A tyrosine sits midway along a β-strand of Xenopus thioredoxin, the target here, offering both an aromatic ring and a hydroxyl to a binding partner. That strand, with nearby loops and helices, forms the site for a nanobody.

Target sequence: MNQVNDCDELDCVLKKSGRKLVVVALSSKRCGYCKLTTPYLESLIQHMPDVVFIKADVSESQELLEKFKCTGLPAFHFFHNNNRVYFFQGANTEFLGKKIQELRRLCN

Starting nanobody: QVQLQESGGGLVQPGGSLRLSCAASGSIGSIDAMGWYRQDPGKGRELVALITENGGTMYAGSVKGRFTISRDNAKNTVYLEMSSLKPEDTAVYYCNAADWSGPYPPKEFWGQGTQVTVSS

Predicted complex (target, then binder):
Amino acid sequence: MNQVNDCDELDCVLKKSGRKLVVVALSSKRCGYCKLTTPYLESLIQHMPDVVFIKADVSESQELLEKFKCTGLPAFHFFHNNNRVYFFQGANTEFLGKKIQELRRLCN
Amino acid sequence: QVQLQESGGGLVQPGGSLRLSCAASGSIGSIDAMGWYRQDPGKGRELVALITENGGTMYAGSVKGRFTISRDNAKNTVYLEMSSLKPEDTAVYYCNAADWSGPYPPKEFWGQGTQVTVSS
């Protein structure tokens, strides 16, 4: 899974993603539940070449923390055509998987 | 609290057109996205179309090119223009609004639904 460390790297990936759904997973090294959700997202990559998955580590970047107004982890931001189309916070992998499937069907 | 009221459903022949409306009222200032879901009897709700505060739109593949979502900010109303309707589009259509401003799961608001029936 590609990692971005600042807003410039994030913006570059978003611009290059075309019409694909982009899932930005906010994490930190101290986030216990991120150890569950990150491997879950990595398991989806093999079956979802039409979705771009990005890990954004907010412990290394105050600007990412402020850009996303992050108040808790893990957090997931969904983009299509450079617009945020959904957001939620929490370690619910069932909901995460359902939302990814729902939104990816709309990104063609 | 946000209240959503759908209208515009009905019975129409295949190939026909309908316009659904969803009027939002109450504490509407923090709504980040609105959309339409539909539900067949015995199935879960399916996201059909979504429009964000910035005007970005998304459509399910099964309706792309036939349905158009739009919003009128002055009226706090979202529309779904449906054309070239097929029997497979028969469902209850629900308006949805999402508020992502909080730190927890998004606040979602739902209308009561409006029936669309496509039949000869």

Structures and binding effects alike are computed rather than measured, so they may be mistaken. Numbering runs sequentially along each chain, not by an antibody scheme.

At the start, the nanobody's CDR3 covers that tyrosine, Tyr86, with Trp100 and Pro106, while Glu108 hydrogen-bonds to it. In CDR2, Thr52 and Met58 meet the target's Val85. Framework residues Tyr37 and Leu47 rest against a target helix at Glu102. Each step makes a swap in the nanobody and is compared with the baseline, the best design so far.

## Step 1: T57S

T57S leaves predicted affinity about level. Thr57 in CDR2 only grazes the target's His80, and serine, a methyl group smaller, makes no lasting contact. There seems to be little to lose here.

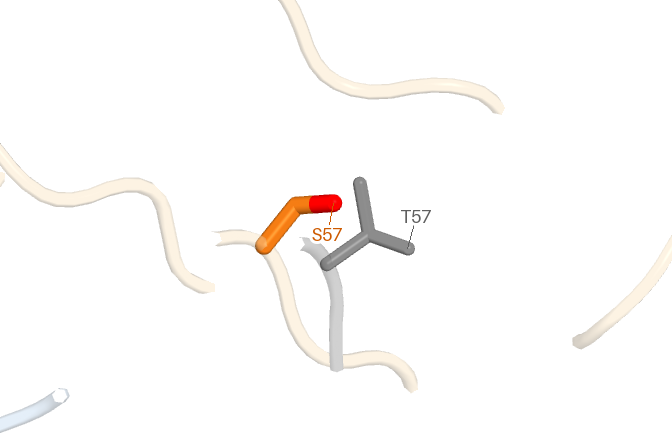
T57S, with no target residue near enough to draw; close-ups show the old side chain in gray, the new in orange and any target residues in blue. These views use one predicted model apiece and draw its polar contacts as dashes; the text counts only contacts that most of the models share.

## Step 2: M58W

M58W is predicted to impair binding severely. Met58 in CDR2 nestles among the target's His80, Val85 and Leu106, whereas the tryptophan variant cannot be placed reliably on the target. A rigid double ring probably does not fit where a flexible chain does. Methionine stays.

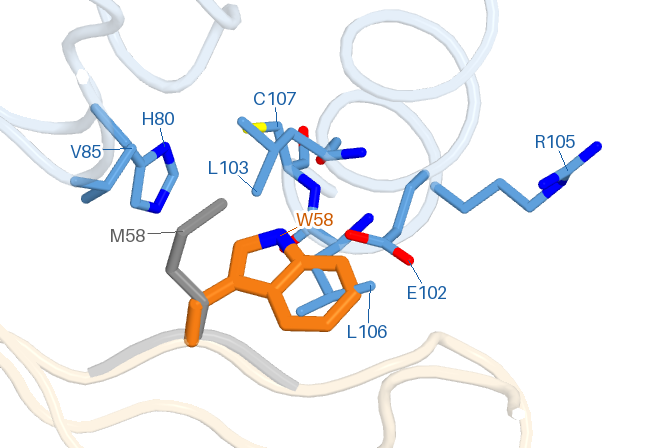
M58W laid onto the earlier pose, with target residues including His80, Val85, Leu103 and Leu106.

## Step 3: P103R

P103R is expected neither to help nor to hurt. Pro103 in CDR3 has no persistent contact. Arginine brushes the target's Gln89, and the neighboring nanobody residue Tyr104 settles against the target's Gly90, but the swap is not kept.

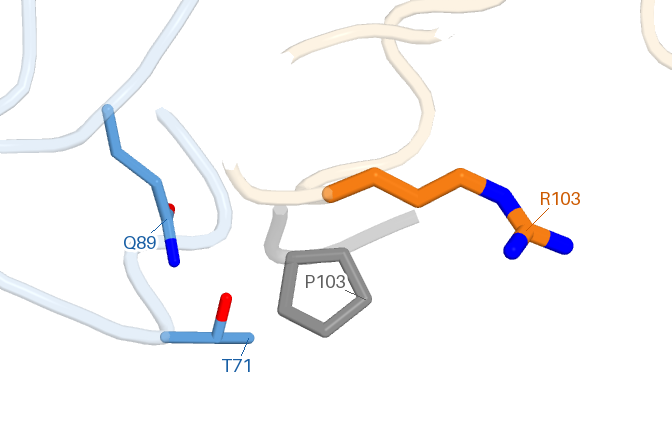
P103R with the target's Thr71 and Gln89.

## Step 4: Y59F

With Y59F, predicted affinity hardly moves. Either ring at this CDR2 position only skims the target's Leu106, so the hydroxyl appears dispensable.

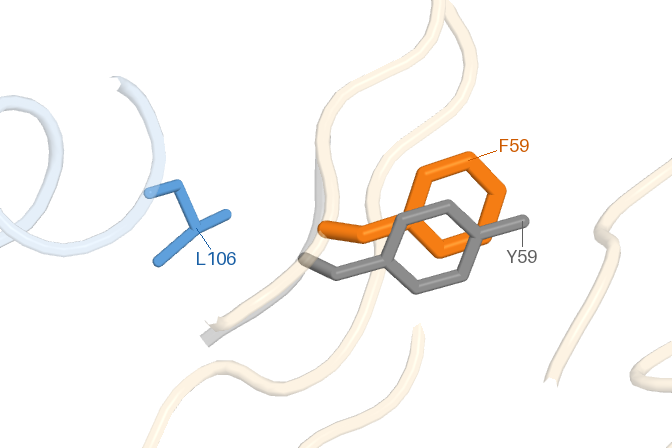
Y59F beside the target's Leu106.

## Step 5: P103M

P103M makes no real difference to predicted binding. Like proline, methionine finds no stable partner. Elsewhere, the nanobody's Met58 gains contact with the target's Leu103, without evident benefit.

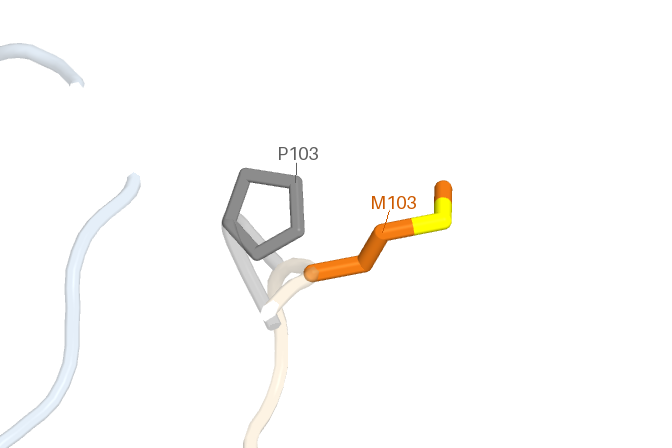
P103M, with the old binder laid onto the new pose and no target residue near enough to draw.

## Step 6: P103S

Predicted affinity holds steady with P103S. The small polar side chain also stays clear of the target. The nanobody's Ala98 and Tyr104 pick up contacts with the target's Tyr86 and Gly90 respectively, yet the baseline stands.

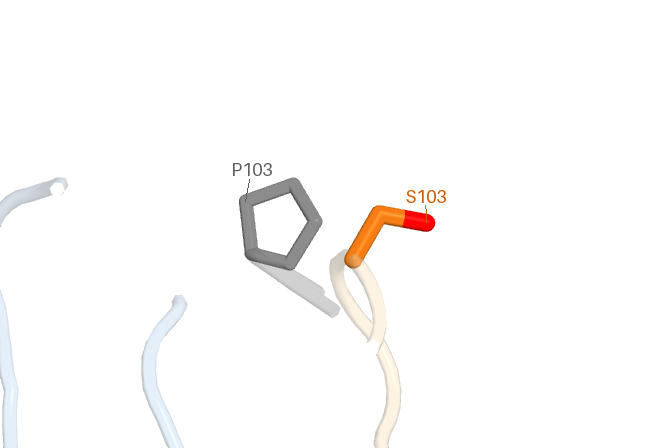
P103S, with the old binder laid onto the new pose and no target residue within drawing range.

## Step 7: T57Q

T57Q is predicted to leave binding much as it is. Glutamine is longer than threonine but has the same glancing contact with the target's His80. Together with serine, it suggests a tolerant position at the rim.

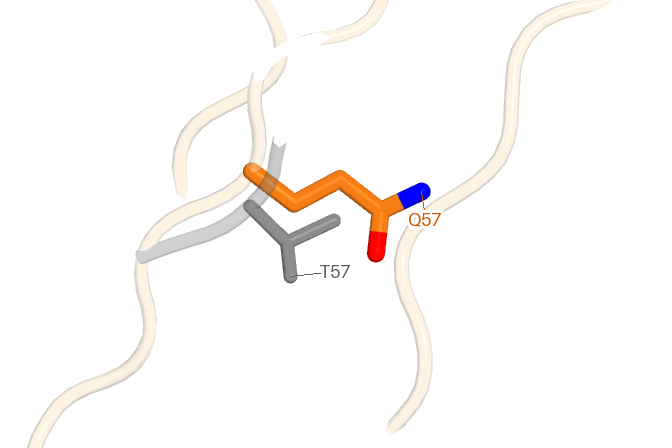
T57Q, with no target residue close enough to show.

## Step 8: T52I

For T52I, the predicted effect is negligible. Isoleucine keeps this CDR2 position against the target's Val85 and also reaches Asn83, to which the nanobody's Asn54 now hydrogen-bonds. The added contacts bring no clear gain, and threonine remains.

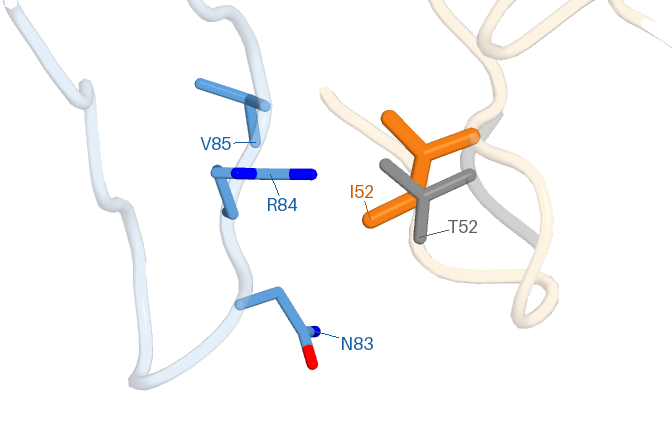
T52I with the target's Asn83, Arg84 and Val85.

## Step 9: M58Y

Predicted affinity falls steeply with M58Y. Methionine's fit against the target's His80, Val85 and Leu106 gives way to a complex that cannot be modelled with confidence. As with tryptophan, an aromatic ring is likely too broad or stiff for this space, and the swap is dropped.

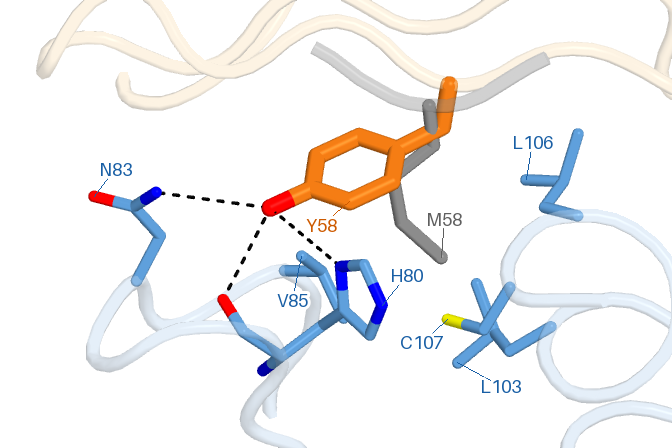
M58Y among target residues including His80, Val85, Leu103 and Leu106.

## Step 10: Y59S

Y59S is expected to have little effect. Even without a ring, the position stays in marginal contact with the target's Leu106, while the nanobody's Tyr104 gains contact with Gly90 of the target. The ring apparently adds little to the interface.

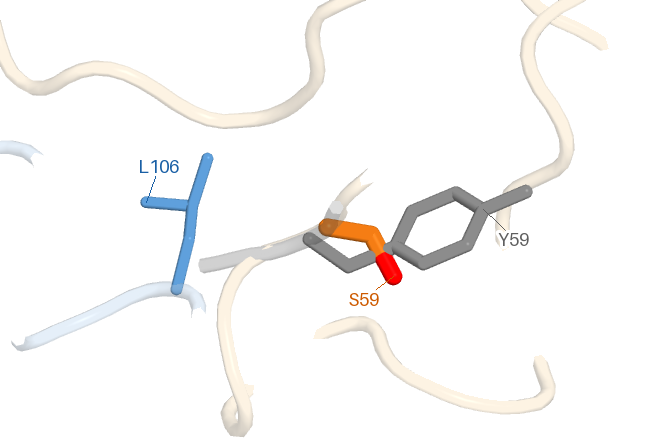
Y59S next to the target's Leu106.

## Step 11: P103T

P103T leaves predicted binding essentially unchanged. Threonine lightly touches the target's Gln89, which proline does not, but so faint a contact seems not to matter. The starting design is still the baseline.

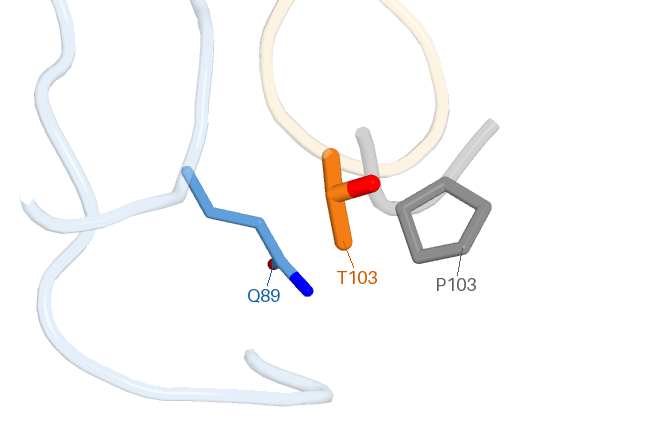
P103T near the target's Gln89, with the old binder laid onto the new pose.

## Step 12: P105G

P105G is predicted to improve binding greatly. Pro105 in CDR3 makes no lasting contact, whereas glycine forms a main-chain hydrogen bond with the backbone of the target's Gln89. Proline has no amide hydrogen and restricts the chain, so glycine plausibly frees the loop to lie along the target strand.

The changes spread further. The nanobody's Tyr37 hydrogen-bonds to the target's Lys99, its Glu53 forms a salt bridge with Arg84, and its Ala98 meets Tyr86. This variant becomes the baseline.

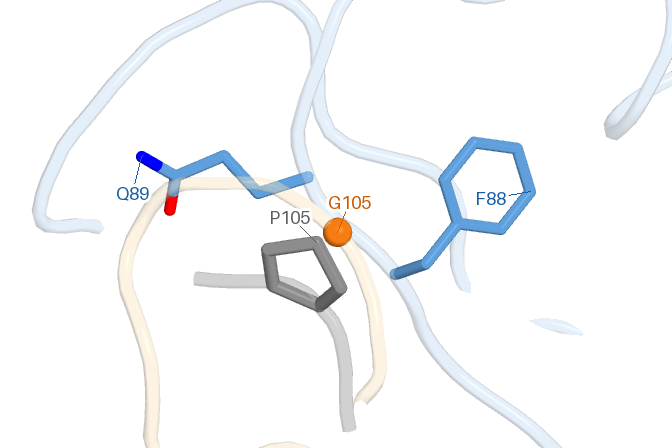
P105G with the target's Phe88 and Gln89.

## Step 13: P103R

P103R, now made alongside Gly105, is expected to help. Proline here grazes the target's Gln89, and arginine grazes both Gln89 and Gly90, a difference too small to explain the result. The same swap was neutral in step 3, so its value may depend on the loop shape that glycine allows. It is carried forward.

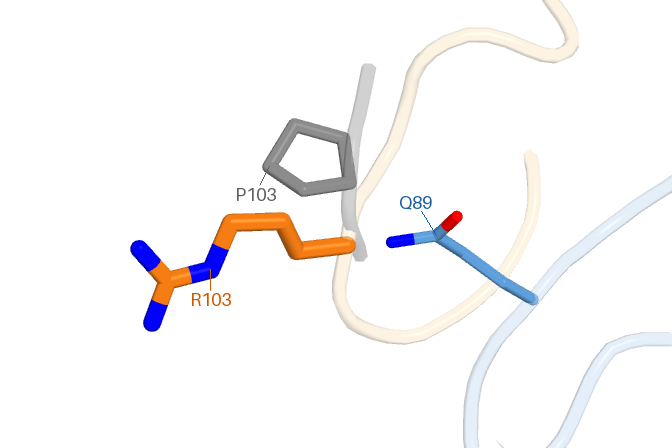
P103R beside the target's Gln89.

## Step 14: L50V

Predicted affinity rises with L50V. Leu50 in CDR2 lightly contacts the target's Val85, Leu103 and Leu106. Valine trades Leu106 for Tyr86, just as lightly, and the nanobody shifts on the target.

In CDR1, Asp32 gains a salt bridge with the target's Arg84, and Ala33 comes against Tyr86. The nanobody's Thr52 hydrogen-bonds to the Arg84 backbone. In exchange, its Ala98 leaves Tyr86, and its Trp100 leaves Arg84 and Val85. The shorter side chain probably works by permitting this new seating. The swap joins the baseline.

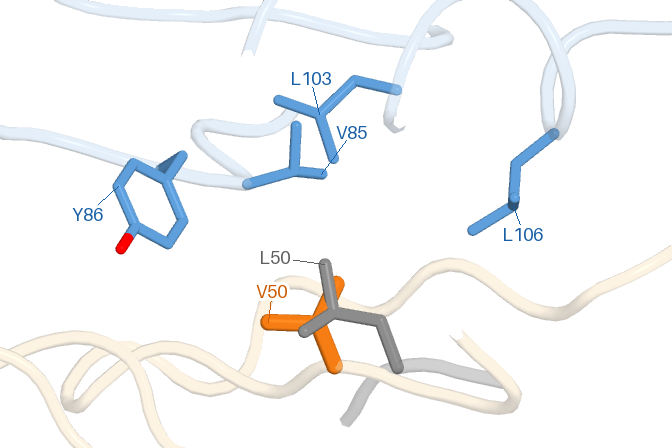
L50V with the target's Val85, Tyr86, Leu103 and Leu106.

## Step 15: G105L

G105L is expected to hurt badly. In the current pose, Gly105 skims the target from Gln89 to Asn92. Leucine presses against Phe88, Asn92 and Phe95, and the pose moves.

The nanobody's Trp100 gains contact with Val85 and Tyr86, and its Pro106 with Tyr86. However, its Asp32 loses the Arg84 salt bridge, Ala33 loses Tyr86, and Tyr37 loses the hydrogen bond to Lys99. Like proline, leucine may keep the loop from lying as glycine lets it. Glycine is retained.

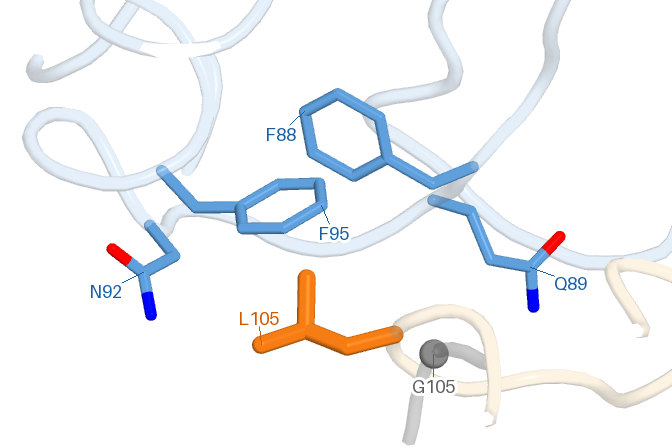
G105L with the target's Phe88, Gln89, Asn92 and Phe95, the old binder laid onto the new pose.

## Step 16: D32I

D32I is predicted to impair binding sharply. Asp32 pairs with the target's Arg84, while uncharged isoleucine lies against Tyr86 and Phe87 instead. The nanobody also loses the Thr52 hydrogen bond to Arg84, the Met58 contact with Leu103 and the Trp100 contact with Phe88. The salt bridge likely anchors the pose in a way hydrophobic contact cannot, so aspartate stays.

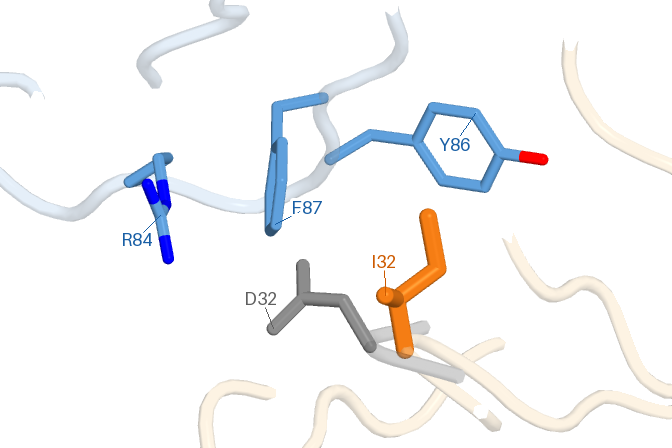
D32I with the target's Arg84, Tyr86 and Phe87.

## What the predictions favor

The best design carries L50V/P103R/P105G. Its interface is modelled with confidence, and its predicted binding is far better than the starting nanobody's.

Final nanobody: QVQLQESGGGLVQPGGSLRLSCAASGSIGSIDAMGWYRQDPGKGRELVAVITENGGTMYAGSVKGRFTISRDNAKNTVYLEMSSLKPEDTAVYYCNAADWSGRYGPKEFWGQGTQVTVSS

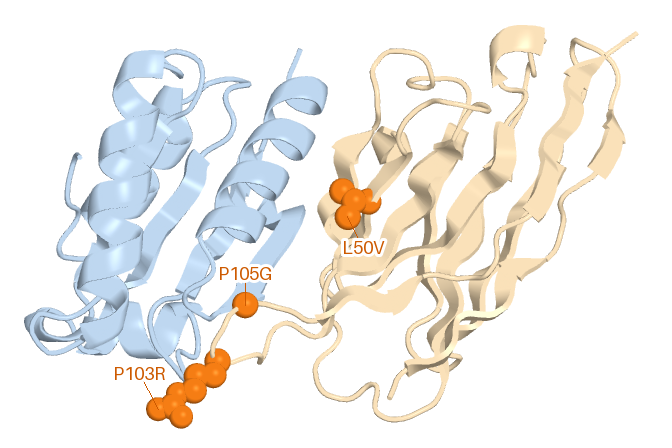
The final complex, with the target pale blue, the binder pale orange and side chains that differ from the start as orange spheres.

The predictions favor a binder that follows the target strand from Arg84 to Gln89. At one end, Arg84 takes an acidic partner in the nanobody's Asp32 and a backbone hydrogen bond from Thr52, while Ala33 covers Tyr86. At the other, the nanobody's Trp100 lies across Phe87, Phe88 and Gln89, and Pro106 meets Phe88 and Phe95. Main-chain hydrogen bonds link Trp100 to the target's Gln89 and Arg103 to its Ala91, and the nanobody's Tyr104 hydrogen-bonds to the target's Tyr33.

On the helix side, the target's Lys99 and Glu102 hydrogen-bond with the nanobody's Tyr37, and Leu106 meets its Leu47. The hollow lined by the target's His80, Val85, Leu103 and Leu106 suits a slender, flexible hydrophobic side chain, supplied by Met58.

Within the nanobody, the predictions favor glycine at 105, valine over leucine at 50, and arginine at 103 once Gly105 is present. Positions 57 and 59 tolerate the swaps tried. They disfavor large aromatic rings at 58, proline or leucine at 105, and trading the charge at 32 for hydrophobic contact.